# Fitting a nanobody to a YdhG-like protein

The surface this nanobody covers on its target, a YdhG-like domain-containing protein, is made mostly of strands and loops, with aromatic side chains among polar and positively charged ones. Every structure and binding outcome here is a computed prediction, not an experimental measurement.

Target sequence: MTPTALPPITDPIGDYIAAQSVDMQPRLYEVYQAIASVLPDATEKMSYGIPTFWQGRNLIHFAAFTRHIGIYPGSKAIEAFNDRLTEYKTSKGTIQIPNDKPLPLGLIKELAQWSKEHNAR

Starting nanobody: EVQLVESGGGLVQPGGSLTLSCAASGSISSDDVVAWYRQAPGKKRELVAGILFFDDKVYADSVKGRFTISRDNAKNSVYLQMNSLRAEDTAVYYCAVFRDDPDNKEHWGQGTLVTVSS

The predicted pose of the binder on its target:
């Protein structure tokens, strides 16, 4: 089942998603909702043009690109999840989710939760 | 901890080219975001171009195909090559670095003025 209508996103992240291609918007909304569900106390804002969840520090960002969604939980989170990220392109602070792969929403939630537990203030 | 100094602004004719440079006082790692923003009089500051984590590059739609952002880690420098300049590109251009450091995340330069005019 596809998700039914979700609550309105705050203006900055909602505006970002609305500016992306129509085909990507449901997918970006699923990423947003997954992260928001585990970060209820974080401020939602834009940093350097991309969606950001902040609680005393930036906890996690996400962004749409032509062929992937970038998830940015920071370098320590990527290190901690190394064994579980082997099927994705990663860098020191990023994981790339190809547009043609299923969204790993559970993994995204865990990365966000980890960043909250280790970096939030 | 990092200080940013922009240079290379000036007056240029429409259709001309200009290269902006941004010198950083300290190391910028590959996990840091580097970006150029601009602000025209009476308008909001807007992202022009960015190098997100590990070479994911973003451009404002209005500059795609005309502007190229780059970085030279050996020189702690960020560049914006601006080609085919138009009057609407007139603005103060700001270099910015966003670090993976929760206490000192945002660093901004003082800005350099670019004027595109006949």
């Amino acid at each position: 089942m596809t998700p039914t209508a979700l609550p309105p996103i705050t203006d900055p992240i909602g505006d970002y998603i609305a500016a992306q291609s129509v085909d990507m918007q449901p997918r970006l909304y699923e990423v947003y909702q997954a992260i928001a569900s585990v970060l209820p106390d974080a401020t939602e804002k834009m940093s350097y043009g991309i969606p950001t969840f902040w609680q005393g520090r930036n906890l996690i960002h996400f962004a749409a690109f032509t062929r992937h969604i970038g998830i940015y939980p920071g370098s320590k989170a990527i290190e901690a999840f190394n064994d579980r990220l082997t099927e994705y392109k990663t860098s020191k602070g990023t994981i790339q989710i190809p547009n043609d792969k299923p969204l790993p929403l559970g993994l995204i939630k865990e990365l966000a939760q980890w960043s909250k537990e280790h970096n939030a203030r | 901890e990092v200080q940013l100094v922009e240079s290379g602004g000036g007056l240029v004719q429409p259709g001309g080219s200009l290269t902006l440079s941004c010198a950083a006082s300290g190391s910028i790692s590959s996990d840091d975001v580097v970006a150029w923003y601009r602000q025209a009089p009476g308008k909001k500051r807007e992202l022009v171009a960015g190098i997100l984590f590990f070479d994911d590059k973003v451009y404002a739609d209005s500059v795609k195909g005309r502007f190229t952002i780059s970085r030279d880690n050996a020189k702690n420098s960020v560049y914006l090559q601006m080609n085919s300049l138009r009057a609407e590109d007139t603005a103060v251009y700001y270099c910015a670095v966003f670090r993976d450091d929760p206490d000192n995340k945002e660093h901004w330069g003082q800005g350099t003025l670019v004027t595109v005019s006949s």

Residues are numbered sequentially along each chain, not by an antibody scheme. At the start, all three of the binder's variable loops, CDR1, CDR2 and CDR3, touch the target. Each variant makes one mutation in the best design so far and is compared with it.

## 1. F98P

Is the F98P variant a stronger binder?

Prediction: No, it is a weaker binder. F98, in the binder's CDR3, rests against target Y48. With proline there, the binder cannot be placed reliably, so the new contacts are unknown. Proline removes the aromatic ring and restricts the backbone, and either may matter. F98 stays.

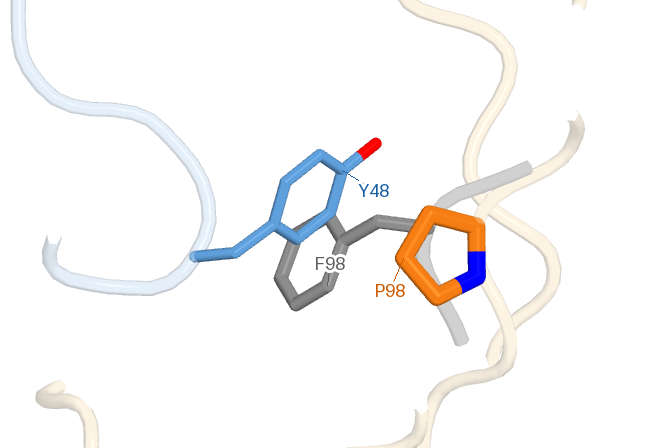
F98P beside target Y48, with the old side chain in gray, the new one in orange and the target in blue. Throughout, dashed lines are the polar contacts of just the one model drawn; a bond that most other predictions lack is treated as absent in the text.

## 2. F98L

What does F98L do to affinity for the target?

Prediction: It leaves affinity about unchanged. Leucine takes over the contact with target Y48. The binder shifts, bringing its framework L47 against target Y48 and its F54 against target K89. A hydrophobic side chain without a ring seems sufficient here, but the mutation is not kept.

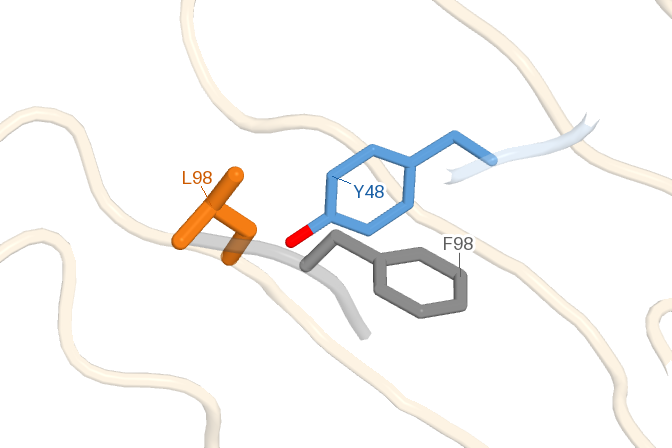
F98L beside target Y48.

## 3. D56S

How should D56S rank against the best design so far in binding the target?

Prediction: Below it. In CDR2, D56 lies against target F65 and hydrogen bonds to target Y72. Serine is shorter and uncharged and may fail to reach these partners, though the variant's placement is too uncertain to tell. D56 stays.

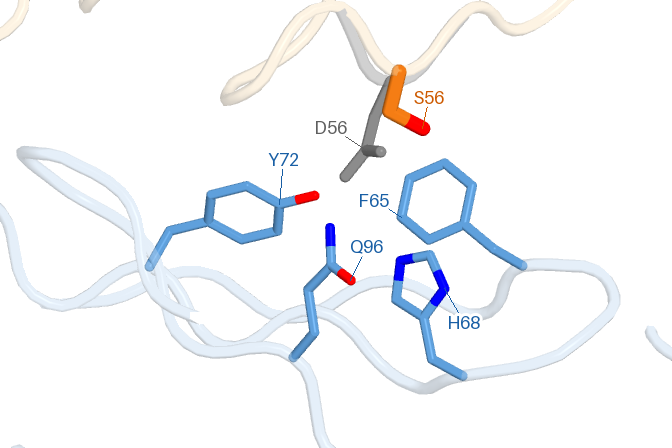
D56S, laid onto the earlier design's pose, with target F65, H68, Y72 and Q96.

## 4. F53Q

What is the binding outcome of F53Q?

Prediction: No meaningful shift. The ring of F53, in CDR2, meets target Y72, whereas glutamine meets target T94. Binder L52 also gains contact with target I50, and binder F54 with target T90, which may offset the missing ring. The starting design remains the best so far.

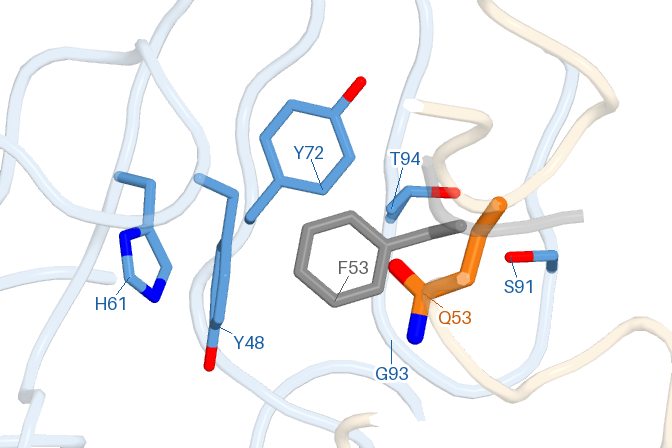
F53Q among target Y48, H61, Y72, S91, G93 and T94.

## 5. D55P

What is the net effect of D55P on binding?

Prediction: A large net gain. D55, in CDR2, has no stable partner on the target, and proline only grazes target Q96. The binder shifts, however: its L52 settles against target I50, while its F53 meets target G93 and forms a backbone hydrogen bond to target T94. Proline may hold the loop in a shape that positions these neighbors well. D55P is carried forward.

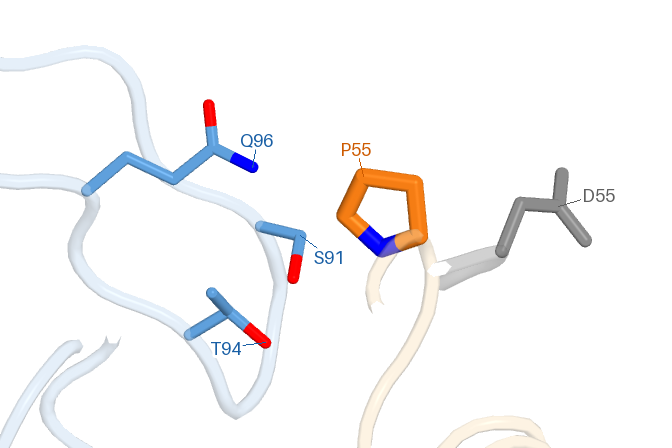
D55P near target S91, T94 and Q96.

## 6. D103E

How does D103E change binding?

Prediction: It leaves binding much as it is. D103, in CDR3, forms a salt bridge with target R121, while the longer glutamate just brushes target R57. Binder F53 gains a backbone hydrogen bond to target S91. Either that compensates or the salt bridge contributes little. D103 stays.

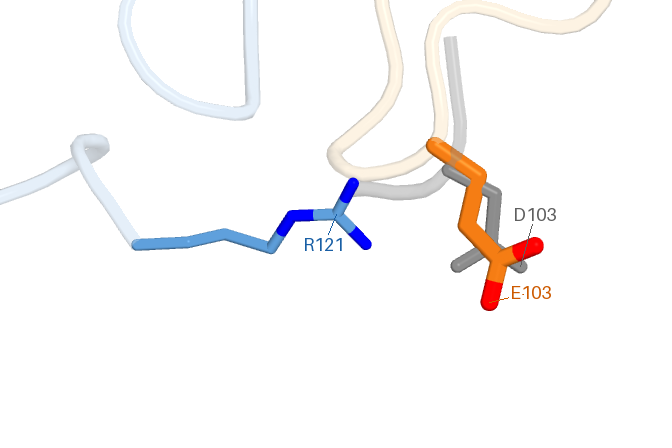
D103E beside target R121.

## 7. L52D

Does L52D make a stronger binder?

Prediction: No, a far weaker one. L52, in CDR2, nestles against target I50 and Y72. With aspartate the binder sits differently, and the new side chain touches target F65 and hydrogen bonds to target H68. A charge probably suits leucine's hydrophobic surroundings poorly, since burying it means stripping away water. L52 stays.

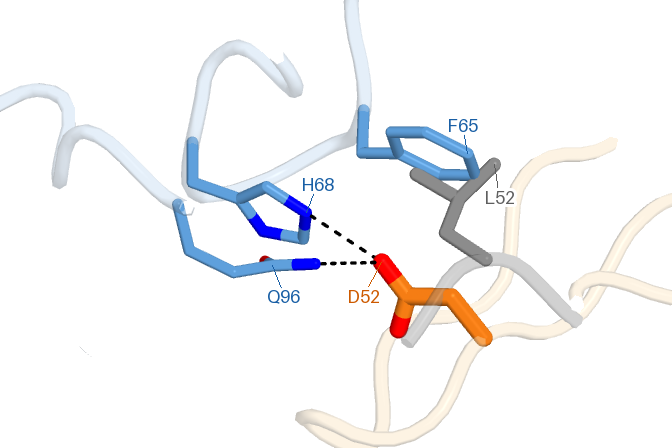
L52D with target F65, H68 and Q96, the old binder laid onto the new pose.

## 8. S30D

What does S30D do to affinity?

Prediction: It raises it. S30, in CDR1, only skims target K92, and aspartate has no lasting target contact. Elsewhere, binder F53 gains a backbone hydrogen bond to target S91. Longer-range attraction to the lysine is possible, but the contacts do not clearly explain the gain. S30D joins D55P in the best design so far.

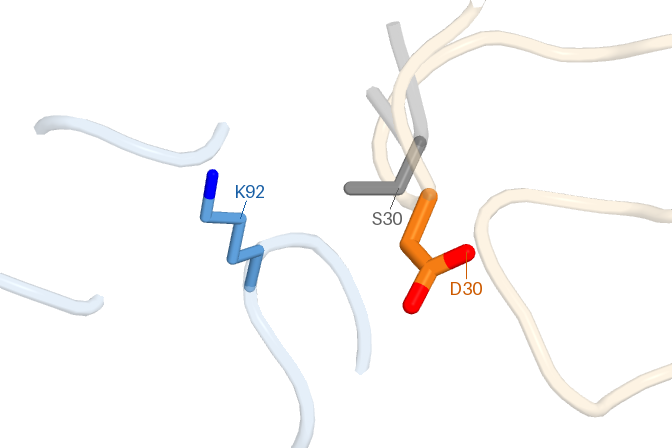
S30D near target K92.

## 9. F53Q

With S30D and D55P in place, how should F53Q rank against the best design so far?

Prediction: Below it. Binder F53 now lies against target H61, Y72 and G93, and its backbone hydrogen bonds to target S91 and T94. Glutamine keeps only G93, touching it and bonding to its backbone. Binder F54 loses its backbone bonds to target S91 and T94, and binder D56 its bond to target Q96, although binder D31 gains a salt bridge with target K92.

The same mutation is neutral in variant 4, which suggests that the ring matters more once the loop is closely seated. F53 stays.

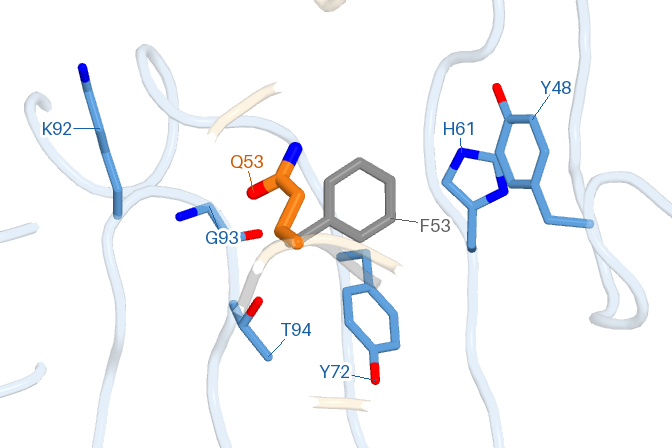
F53Q among target Y48, H61, Y72, K92, G93 and T94.

## 10. F98R

What is the outcome for binding of F98R?

Prediction: A large reduction. Arginine keeps phenylalanine's contact with target Y48 and adds a hydrogen bond to it. Yet binder F53 loses its backbone bond to target S91, and binder D100 its bond to the backbone of target S75. Since leucine is tolerated here, arginine's charge or length is the likely problem. F98 stays.

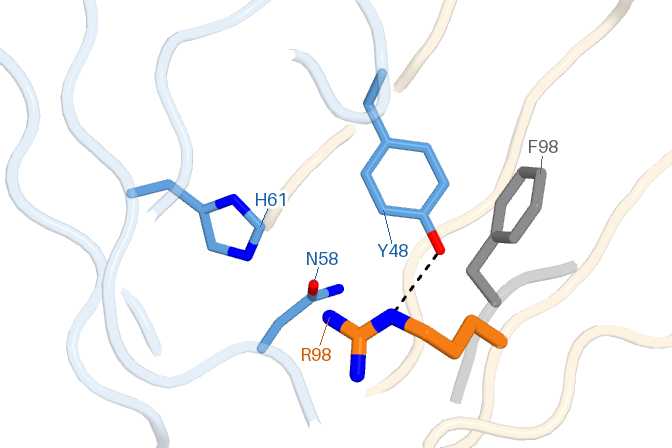
F98R with target Y48, N58 and H61.

## 11. F54Y

What net effect does F54Y have on binding?

Prediction: Essentially none. This CDR2 residue hydrogen bonds to target S91 and T94 through its backbone, which tyrosine does too. Binder D31 gains a salt bridge with target K92, while binder D100 loses its bonds to target S75 and binder D103 its salt bridge with target R57. The added hydroxyl seems to offer nothing, and the mutation is not kept.

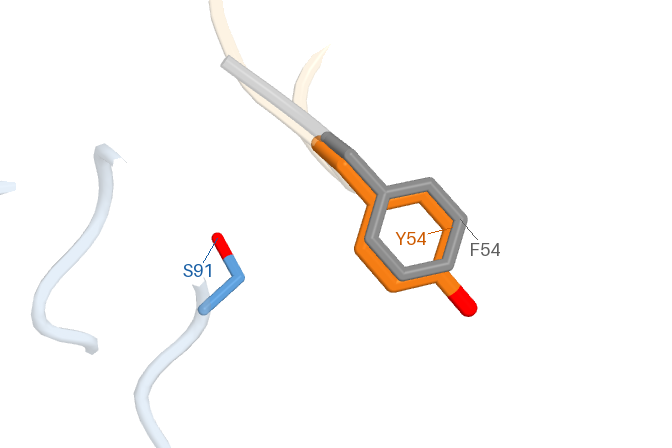
F54Y beside target S91.

## 12. F53N

How does F53N change binding to the target?

Prediction: It erodes binding severely. Asparagine gives up the ring's contacts with target H61, Y72 and G93 and makes only glancing contact with target S91 and T94. As in variant 9, binder F54 and D56 lose hydrogen bonds. A small polar side chain apparently cannot keep the loop seated. F53 stays.

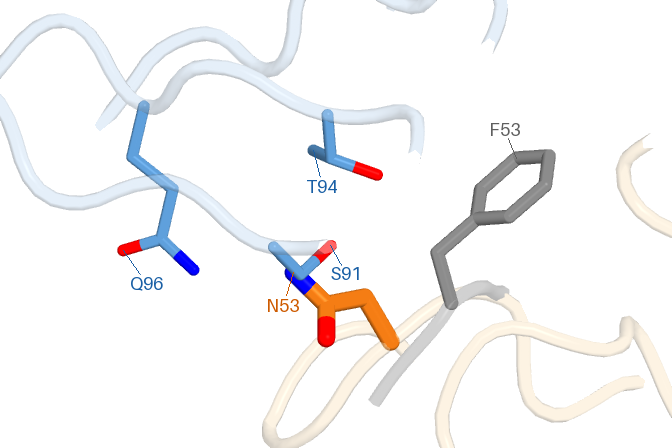
F53N with target S91, T94 and Q96, the old binder laid onto the new pose.

## 13. V33Y

Is the V33Y variant a stronger binder?

Prediction: No, it is much weaker. At this CDR1 position, both valine and tyrosine touch target Y48. With tyrosine, however, backbone bonds from binder F53 to target S91 and from binder F54 to target T94 disappear, and binder N104 parts from target N58. The bulkier side chain may push the surfaces apart. V33 stays.

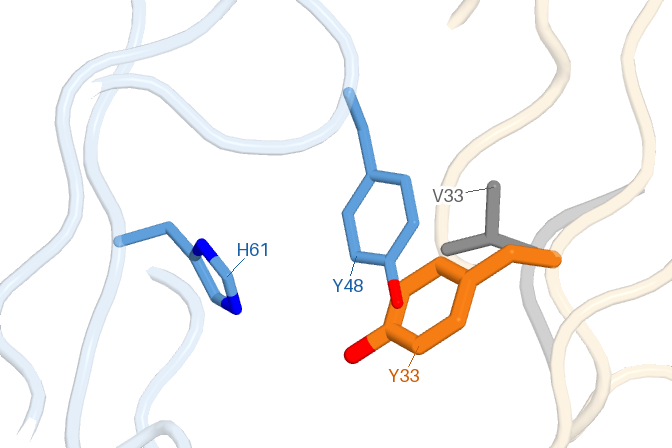
V33Y with target Y48 and H61.

## 14. F54G

What does F54G do to affinity for the target?

Prediction: It raises it greatly. The backbone of binder F54 hydrogen bonds to target S91 and T94, which glycine only brushes. The gains appear next door: binder F53 forms a backbone-to-backbone hydrogen bond with target G93, and binder P55 settles against target T94, though binder L52 loses contact with target Y48.

Glycine has no side chain and allows unusual backbone angles, so it may let the loop turn closer to the target. F54G is carried forward.

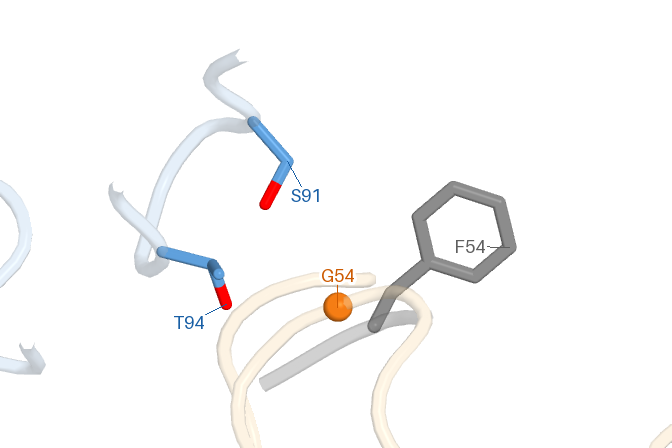
F54G near target S91 and T94.

## 15. P55D

Where should P55D rank in binding against the best design so far?

Prediction: Far below it. Proline rests on target T94, while the restored aspartate finds no stable partner. Binder F53 loses its backbone bonds to target S91 and G93, and binder D31 its bond to target S75. This mirrors variant 5 and suggests that proline still organizes the loop with glycine beside it. P55 stays.

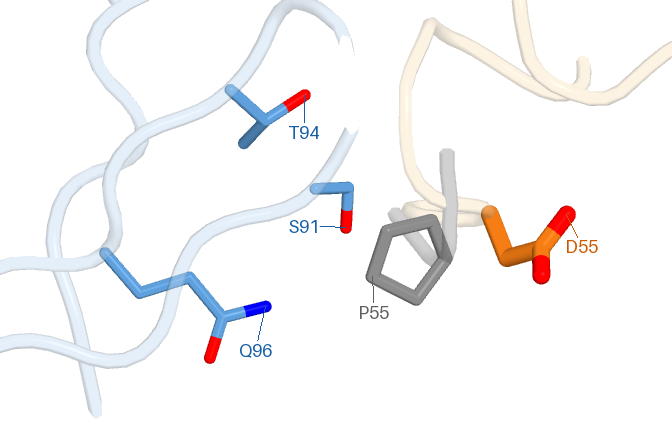
P55D near target S91, T94 and Q96.

## 16. D31Q

What is the binding outcome of D31Q?

Prediction: No meaningful shift. D31, in CDR1, lies against target S75 and K92 and hydrogen bonds to the serine. Glutamine touches both without that bond, and binder D103 loses its salt bridge with target R57. These polar links appear to carry little weight. D31 stays.

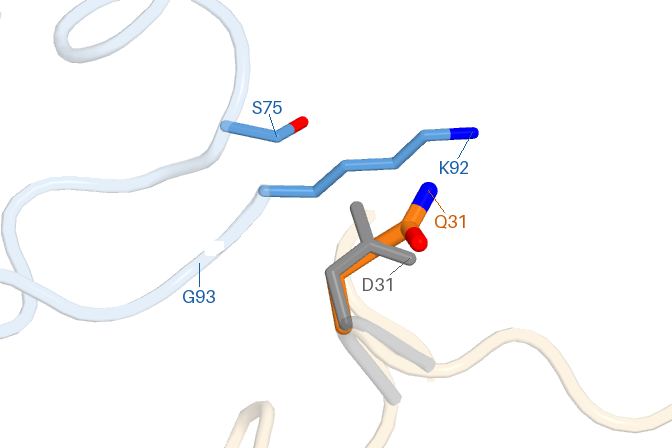
D31Q with target S75, K92 and G93.

## 17. L52W

What is the net effect on binding of introducing L52W?

Prediction: A large net loss. Tryptophan keeps leucine's contact with target I50 and also reaches target Y48. But binder L47 loses hold of Y48, and hydrogen bonds from binder D31 to target S75 and from binder F53 to target G93 vanish. The large ring probably crowds a space that suits leucine. L52 stays.

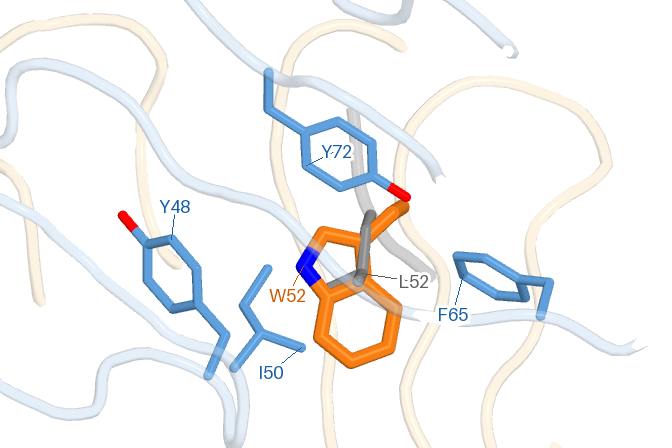
L52W among target Y48, I50, F65 and Y72.

## 18. D56Y

Briefly, how does D56Y change binding?

Prediction: It erodes binding sharply. Binder D56 sits against target F65 and Y72 and hydrogen bonds to target H68, Y72 and Q96. Tyrosine touches F65, H68 and Q96 but bonds only to Q96. Binder F53 also loses its backbone bonds to target S91 and G93, and binder D31 its bond to target S75. A compact carboxylate seems to fit this polar cluster better than either serine or tyrosine. D56 stays.

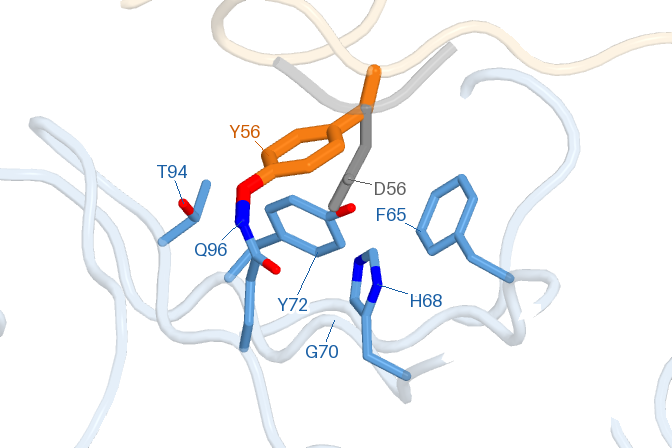
D56Y among target F65, H68, G70, Y72, T94 and Q96.

## What this target wants from a binder

The best design overall carries S30D, F54G and D55P. It is predicted to bind far better than the start, and its interface is modelled with confidence.

Final nanobody: EVQLVESGGGLVQPGGSLTLSCAASGSISDDDVVAWYRQAPGKKRELVAGILFGPDKVYADSVKGRFTISRDNAKNSVYLQMNSLRAEDTAVYYCAVFRDDPDNKEHWGQGTLVTVSS

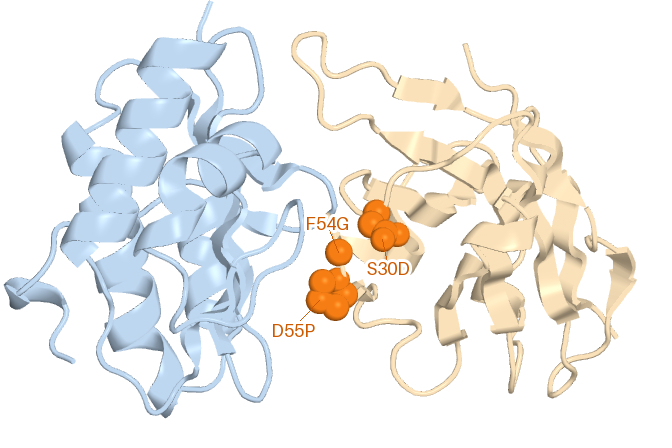
The final complex, with the target in pale blue, the binder in pale orange and the side chains that differ from the start as orange spheres.

The predictions favor a closely fitted CDR2. On the binder, that means a medium-sized hydrophobic L52 against target I50, an aromatic F53 among target Y48, H61, Y72 and G93, and D56 bonding to target H68, Y72 and Q96. Between them, G54 and P55 bring the largest predicted gains, probably by shaping the loop.

Around target Y48, the predictions favor the small valine at binder position 33 and a hydrophobic phenylalanine or leucine at 98. Aspartate is preferred to serine at binder position 30, for reasons that remain unclear, while 31 and 103 tolerate the polar replacements tried.

The binder changes to avoid, by these predictions, are a negative charge or a large ring at 52, amide side chains at 53 once the loop is seated, aspartate at 55, serine or tyrosine at 56, a bulky ring at 33, and proline or arginine at 98.